# Shaping a helical minibinder against phage minor tail protein G

The target was phage minor tail protein G, or possibly one domain of it. Its site was mostly helical, with exposed leucines and methionines lying among acidic and polar side chains.

Target sequence: MTFLKTACLKVGERSYTLSEFTALDRIHDLEHAVRHQTEPMEGEATTEEKQQYLVKLERMTLDNMAHSLALSLHHTCKESVVSLETLVKTEWPHRALTVAYDMLTELNKGEEVPDEDTGDVKLGKRWRRLGRLRTIWPWS

The starting binder had 64 residues and met this surface with two helices.

Starting sequence: MDELDEFIDEAVEIAQSLQKEYNKRKEDSFGGDYTEFMRLRKILFIMFFLFSFFISFYSRLSSS

Folding the sequences together gives this model.
Amino acid sequence: MTFLKTACLKVGERSYTLSEFTALDRIHDLEHAVRHQTEPMEGEATTEEKQQYLVKLERMTLDNMAHSLALSLHHTCKESVVSLETLVKTEWPHRALTVAYDMLTELNKGEEVPDEDTGDVKLGKRWRRLGRLRTIWPWS
Amino acid sequence: MDELDEFIDEAVEIAQSLQKEYNKRKEDSFGGDYTEFMRLRKILFIMFFLFSFFISFYSRLSSS
Repeated sequence: MTFLKTACLKVGERSYTLSEFTALDRIHDLEHAVRHQTEPMEGEATTEEKQQYLVKLERMTLDNMAHSLALSLHHTCKESVVSLETLVKTEWPHRALTVAYDMLTELNKGEEVPDEDTGDVKLGKRWRRLGRLRTIWPWS
Repeated sequence: MDELDEFIDEAVEIAQSLQKEYNKRKEDSFGGDYTEFMRLRKILFIMFFLFSFFISFYSRLSSS
């Protein structure tokens, strides 16, 4: 049976189940990140080269996040990691990727137990939640 | 338009700083601090989405 924590996410009308990483998943995620990195930009560059650099970083980040999500989804879905990666990149809106990745990050903390955590950070959590005043994110 | 060029320059400076921190965290993740690496990756994703949005916005304004 499974020892992996899971969480359910809805994207549009479909439901997906994310799982925490196995030890091997973590290795695969890191190996993928090393292989799909962007060269640092040093020195003088044209405006066009600067724009290309920014696009490369965006693509790298998208590719890495989609691969991480696919490693998680693959435990609960019969599709290959490559197919799931493509699905996430081509069918999920940016907001869904962000929410799913937050859920995966929470699942991967590793010490979440069925029992409640200590309440010693309860005030700290409330303060951090309100601290999102630093976010200039337009919710459109 | 000079406003687009200035935005791109500022975005590149931020991106270079974030890339440096991201690569450092990536190396440190082999040593164990994987959660911070994941968190930084999300921050990069959001920041680069905003950069792309504003670059497109400024480009539309300058295309007339």

All structures and outcomes were computed, not measured, with each change judged from its predicted interface. Every candidate was built on the best design so far and compared with it. Replacements always refer to the binder.

## Helix 1 and its neighbours

The first candidate carried Q19L. Binder Q19 had hydrogen-bonded to the target's T38 backbone and Y53 while resting against P40, Y53 and L57. The replacement was predicted to be neutral and was not kept. Of those partners, leucine retained only L57, suggesting that the glutamine's hydrogen bonds brought little net benefit.

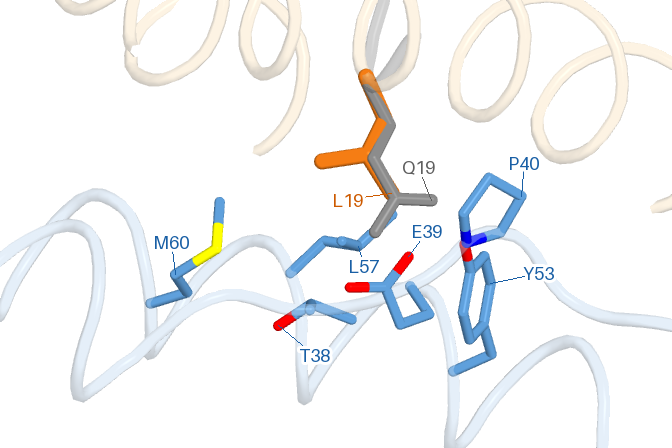
Q19L near target T38, P40, Y53 and L57, with the old binder overlaid on the new pose, the old side chain gray, the new one orange and target residues blue. These views use one predicted model apiece and draw its polar contacts as dashes; a bond that most other predictions lack is treated as absent in the text.

Next came D5E+A11H+Q16N. Binder D5 had grazed target T47, A11 had rested on target L54, and Q16 had touched target Y53 and hydrogen-bonded to the M41 backbone. The candidate ranked far lower and could not be placed reliably. Histidine may have crowded target L54, or asparagine may have fitted poorly, but no contacts were available to settle this.

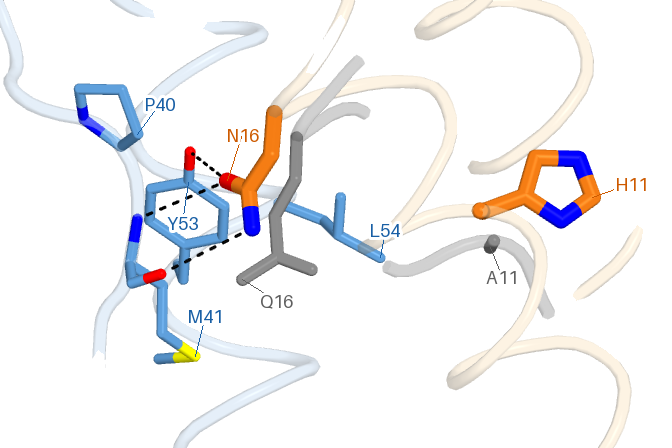
Q16N and A11H beside target P40, M41, Y53 and L54.

A15S+Y22F+F37A involved both helices. Binder A15 had lightly met target Y53, L54 and L57; Y22 had touched target M60 and hydrogen-bonded to N64; and F37 had covered target L30. The set was predicted to diminish binding greatly. Again no reliable pose emerged, so the loss of the ring over target L30 was only one possible cause.

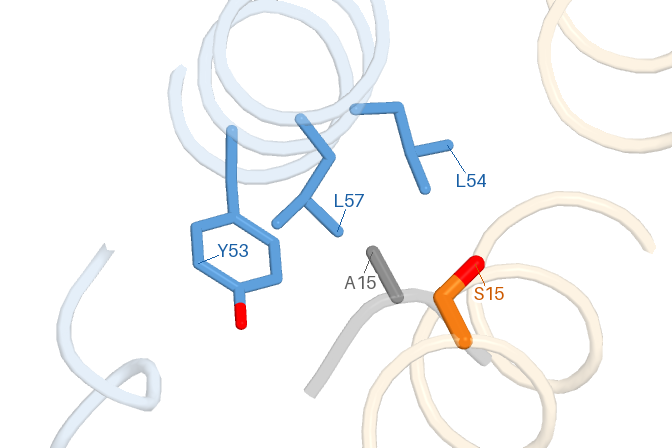
A15S alongside target Y53, L54 and L57.

## Nonpolar side chains along both helices

L50M changed a helix 2 residue that had no consistent target partner. The ranking hardly moved, and leucine stayed. Methionine reached target W137, but touching this loop residue apparently added little.

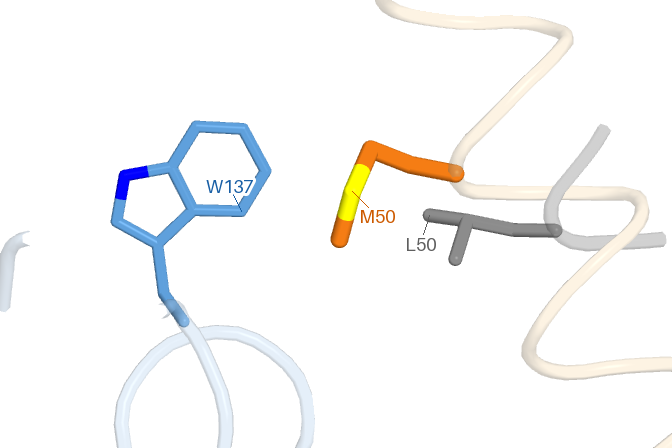
L50M next to target W137.

In L44T+F48N, binder L44 had skimmed target T61, while F48 had lain against target L57 and E58. The modelled interface deteriorated. Threonine settled against target T61, and asparagine kept E58 but lost L57. Giving up nonpolar surface probably hurt, although either position could have been responsible.

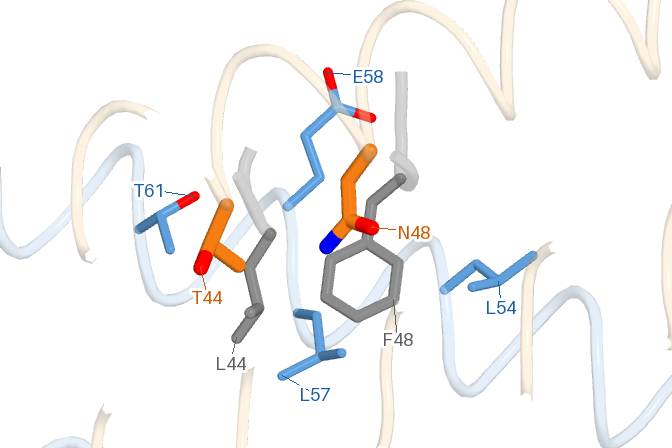
F48N and L44T with target L54, L57, E58 and T61.

## Helix 2's arginines and the start of helix 1

T35V+R39Y+R41I replaced both arginines in early helix 2. Binder T35 and R39 had sat near target K109. Binder R41 had formed a salt bridge with target D29, hydrogen-bonded to S68 and Y101, and touched N64 and M65. The combination was predicted to be neutral and was set aside. Valine met target N108 and K109, tyrosine touched T105 and hydrogen-bonded to E106, and isoleucine lay against M65 and Y101. New packing and reduced charge repulsion may have offset the lost salt bridge.

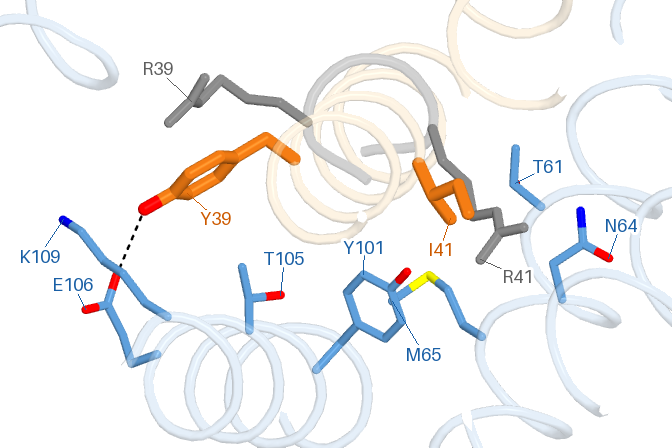
R41I and R39Y among target M65, Y101, T105, E106 and K109.

I8S altered a helix 1 residue that had nestled against target K50 and Q51. This single replacement was predicted to be strongly deleterious. Serine only brushed target T47 and Q51. The isoleucine had probably shielded the carbon-rich stems of its partners, a reminder that polar residues also offer nonpolar surface.

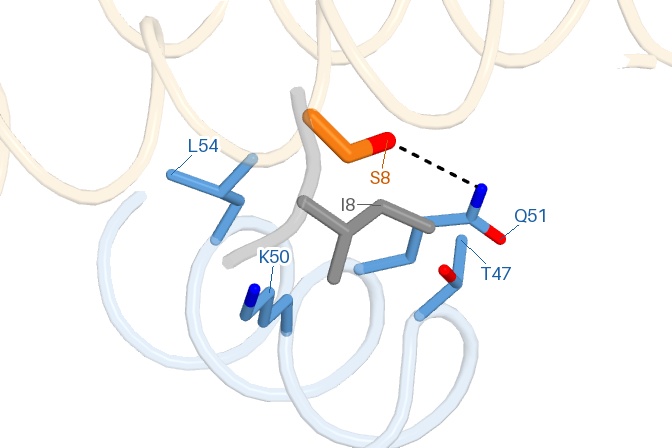
I8S near target T47, K50, Q51 and L54.

## Helix 2 facing target H94 and D102

In R39K+F49M, binder R39 had been close to the similarly charged target K109, and F49 had leaned on target H94. The candidate ranked about level and was not adopted. The pose shifted, yet methionine still met target H94, while lysine touched T105 and remained near K109. Both replacements largely preserved the original chemistry, which may explain the tie.

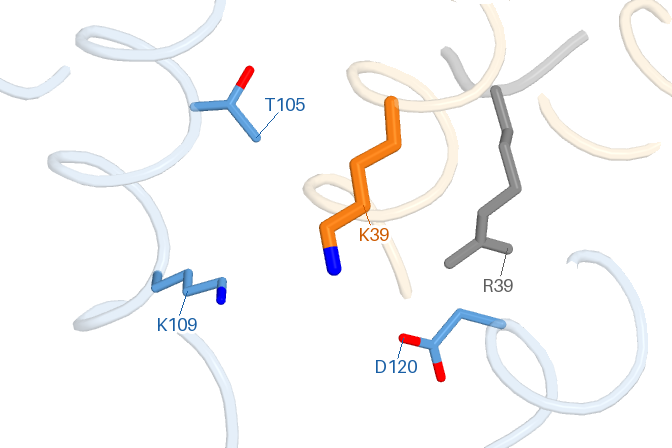
R39K with target T105, K109 and D120.

R39K+F49N+F53I+S64Q revisited those neighbours of target K109 and H94 and added two positions without lasting target contacts. The modelled interface improved, making this the best design so far. Binder N49 kept target H94 and gained a hydrogen bond to E58, while contacts at the other replaced positions were unchanged. That bond was a plausible contributor, though F49N was never tested alone.

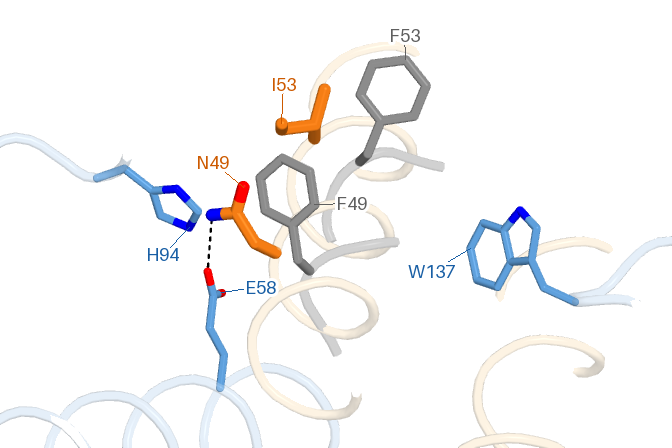
F49N and F53I with target E58, H94 and W137.

F37Y+F45K followed. Binder F37 had rested on target L30, and F45 had occupied a patch formed by target T61, L62, M65, H94 and L97. The pair was predicted to boost binding and was carried forward. In a shifted pose, tyrosine contacted target F21, R26 and L30 and hydrogen-bonded to D29, while lysine lay along Y101 and formed a salt bridge with D102. Pairing donors with these acidic residues probably favored the new arrangement.

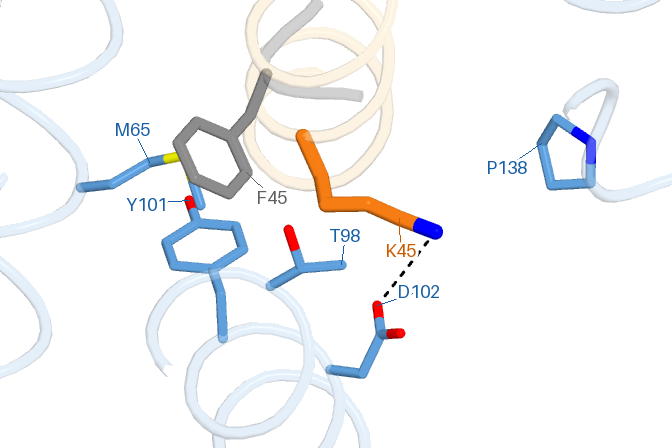
F45K near target M65, T98, Y101 and D102, with the old binder overlaid on the new pose.

## The centre of the site, from target D29 to T61

R41E reversed the charge of a residue that had paired with target D29 and lain against Y101 and L104. It ranked lower. Glutamate kept only target Y101, and the salt bridge vanished. Since isoleucine had been tolerated here in an earlier combination and pose, repulsion from target D29 may have mattered alongside the lost pairing.

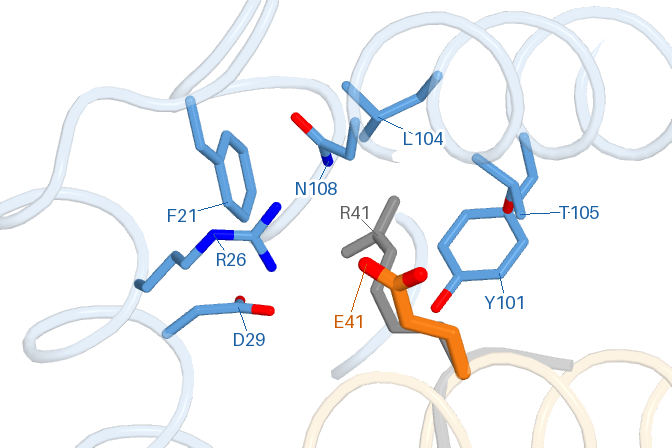
R41E beside target D29, Y101 and L104.

In A11L+L40I+K45L, binder A11 and L40 had made glancing contact with target L54 and L30, respectively, while K45 had engaged target Y101 and D102. The set was predicted to be deleterious. Binder L11 packed against target L54, I40 remained marginal, and L45 touched target T98, Y101, D102 and W139. The extra packing may not have repaid the lost salt bridge.

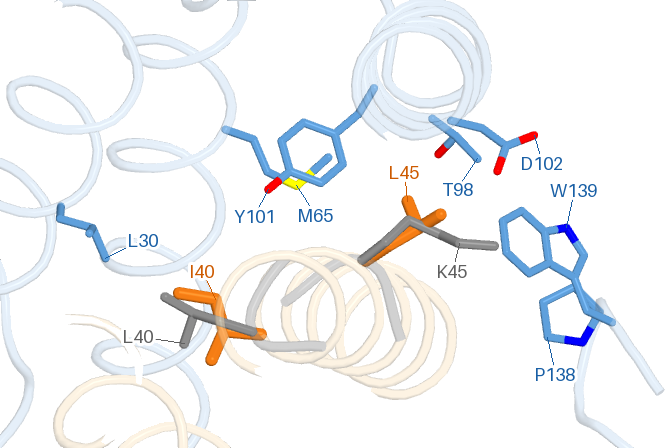
K45L and L40I with target L30, T98, Y101, D102 and W139.

L44A trimmed a side chain that by now lay against target T61, N64 and M65. The modelled interface deteriorated. Alanine scarcely reached target T61, M65 and Y101, suggesting that this position needed enough length to span the gap between the proteins.

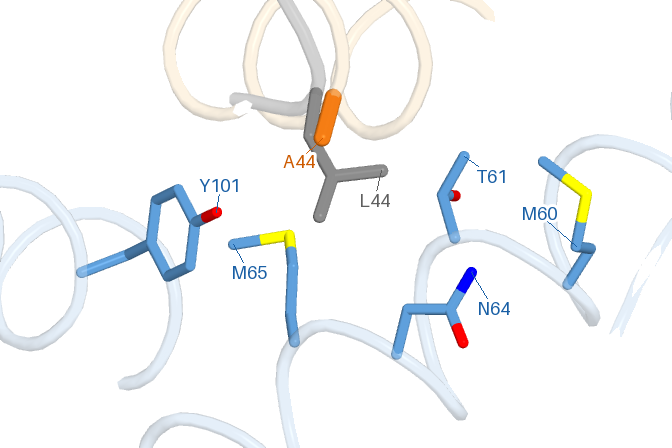
L44A facing target T61, N64, M65 and Y101.

F51L replaced a ring that had contacted target L57, E58 and T61. It was predicted to be beneficial and joined the best design so far. Leucine retained target L57 and E58, and binder I8 regained target Q51. A smaller nonpolar residue may have let the helices seat better, although the local contacts alone did not explain the gain.

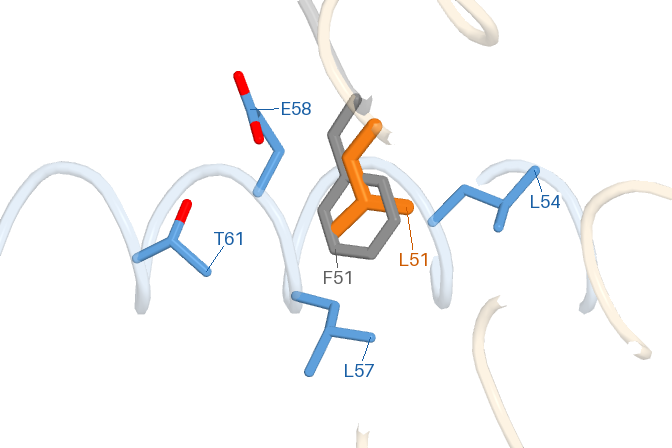
F51L among target L54, L57, E58 and T61.

The next candidate was Q19L+L44R+F57Y. Binder Q19 had still hydrogen-bonded to target T38 and Y53, L44 had touched target T61, N64 and M65, and F57 had lacked a regular partner. It ranked higher, and all three replacements were kept. Arginine preserved packing against target N64 and M65, added a salt bridge to D29 and hydrogen-bonded to Y101. Binder L19 met target L57, while Y57 grazed target I136 and W139. With Q19L neutral earlier, arginine's reach and charge seemed the likeliest explanation, though its effect was not isolated.

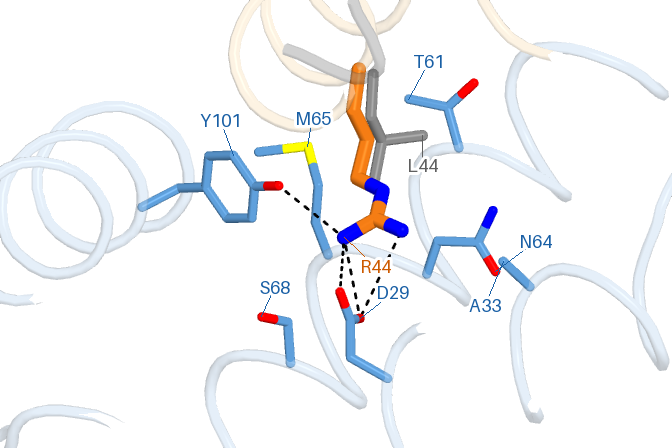
L44R with target D29, N64, M65 and Y101.

## Late helix 2 and its partners across the site

In M47K+L50M+I53F, the original binder residues had packed against target T61, W127 and W137, respectively. The candidate was predicted to diminish binding. Lysine made only faint contact with target T61, methionine moved to L130, and phenylalanine stayed on W137. Binder I8 also lost target T47 and L54, so looser packing on both helices may have contributed.

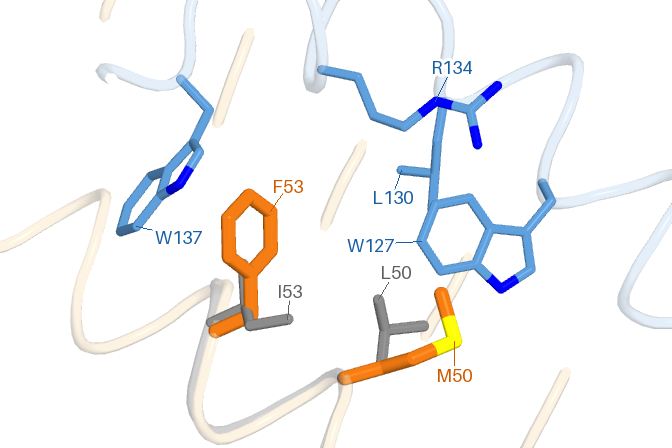
I53F and L50M near target W127, L130 and W137.

Q16N+R41K+R44D+F54R spanned the interface. Binder Q16 had contacted target M41 and Y53, both arginines had paired with target D29, and F54 had rested on target L130. The modelled interface deteriorated sharply. Asparagine kept the bond to target M41, lysine kept the D29 salt bridge, and the new arginine paired with E58. Binder D44, however, hardly reached the target. A short acidic residue near target D29 was a likely liability, though the other replacements could have shared the blame.

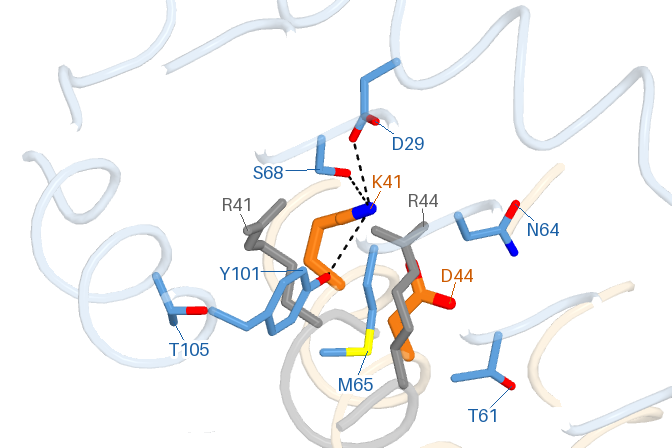
R41K and R44D around target D29, N64, S68 and Y101.

In F30Y+L50F+L51N, binder F30 had covered target L30 and V34, L50 had met target W127, and L51 had lain against target L54, L57 and E58. This candidate ranked far lower. Tyrosine lost target L30, while phenylalanine retained W127. Asparagine hydrogen-bonded to target T61 and the L57 backbone but lost L54. Burying an amide strips away its water, and the new bonds probably failed to cover that cost and the lost nonpolar packing.

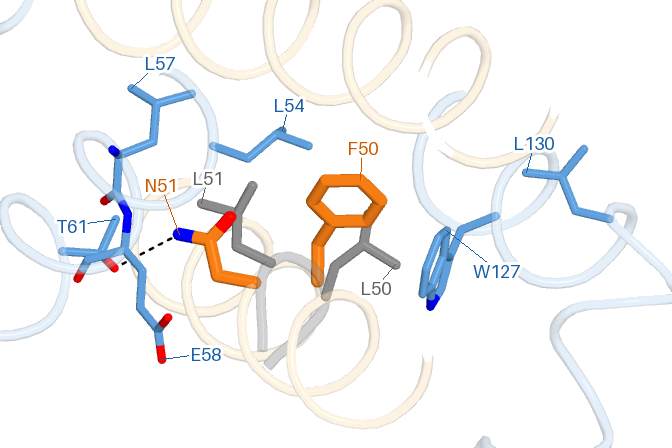
L51N and L50F with target L54, L57, T61 and W127.

## The whole interface

The best design overall came from the Q19L+L44R+F57Y candidate. Relative to the start, it carried Q19L+F37Y+R39K+L44R+F45K+F49N+F51L+F53I+F57Y+S64Q and ranked far higher, with a confidently predicted interface.

Final sequence: MDELDEFIDEAVEIAQSLLKEYNKRKEDSFGGDYTEYMKLRKIRKIMFNLLSIFISYYSRLSSQ

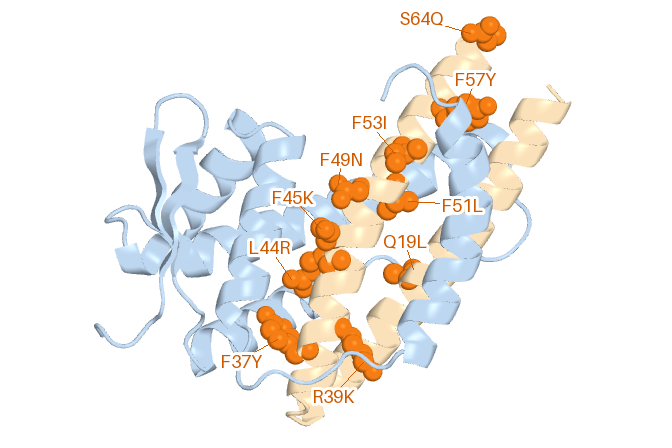
The final complex, with the target pale blue, the binder pale orange and side chains that differ from the start shown as orange spheres.

The predictions favored nonpolar packing along the target helix running from T47 to M65. Single replacements supported isoleucine over serine at binder position 8, leucine over phenylalanine at 51, and more bulk than alanine at 44. Binder F48 ended up covering the patch around target L62, M65 and L97.

Near the target's acidic residues, the predictions favored long positive side chains and hydrogen-bond donors: binder R41, R44 and Y37 around target D29, and binder K45 beside target D102. Binder N49 finished with hydrogen bonds to target H94 and T98. Most of these preferences rested on combined replacements and were therefore less certain.

The predictions argued against acidic residues at binder positions 41 and 44, and against small polar residues at 8 and probably at 48 and 51. Extra contacts alone did not ensure a higher ranking; the favored designs complemented the target's charges while keeping its nonpolar patches covered.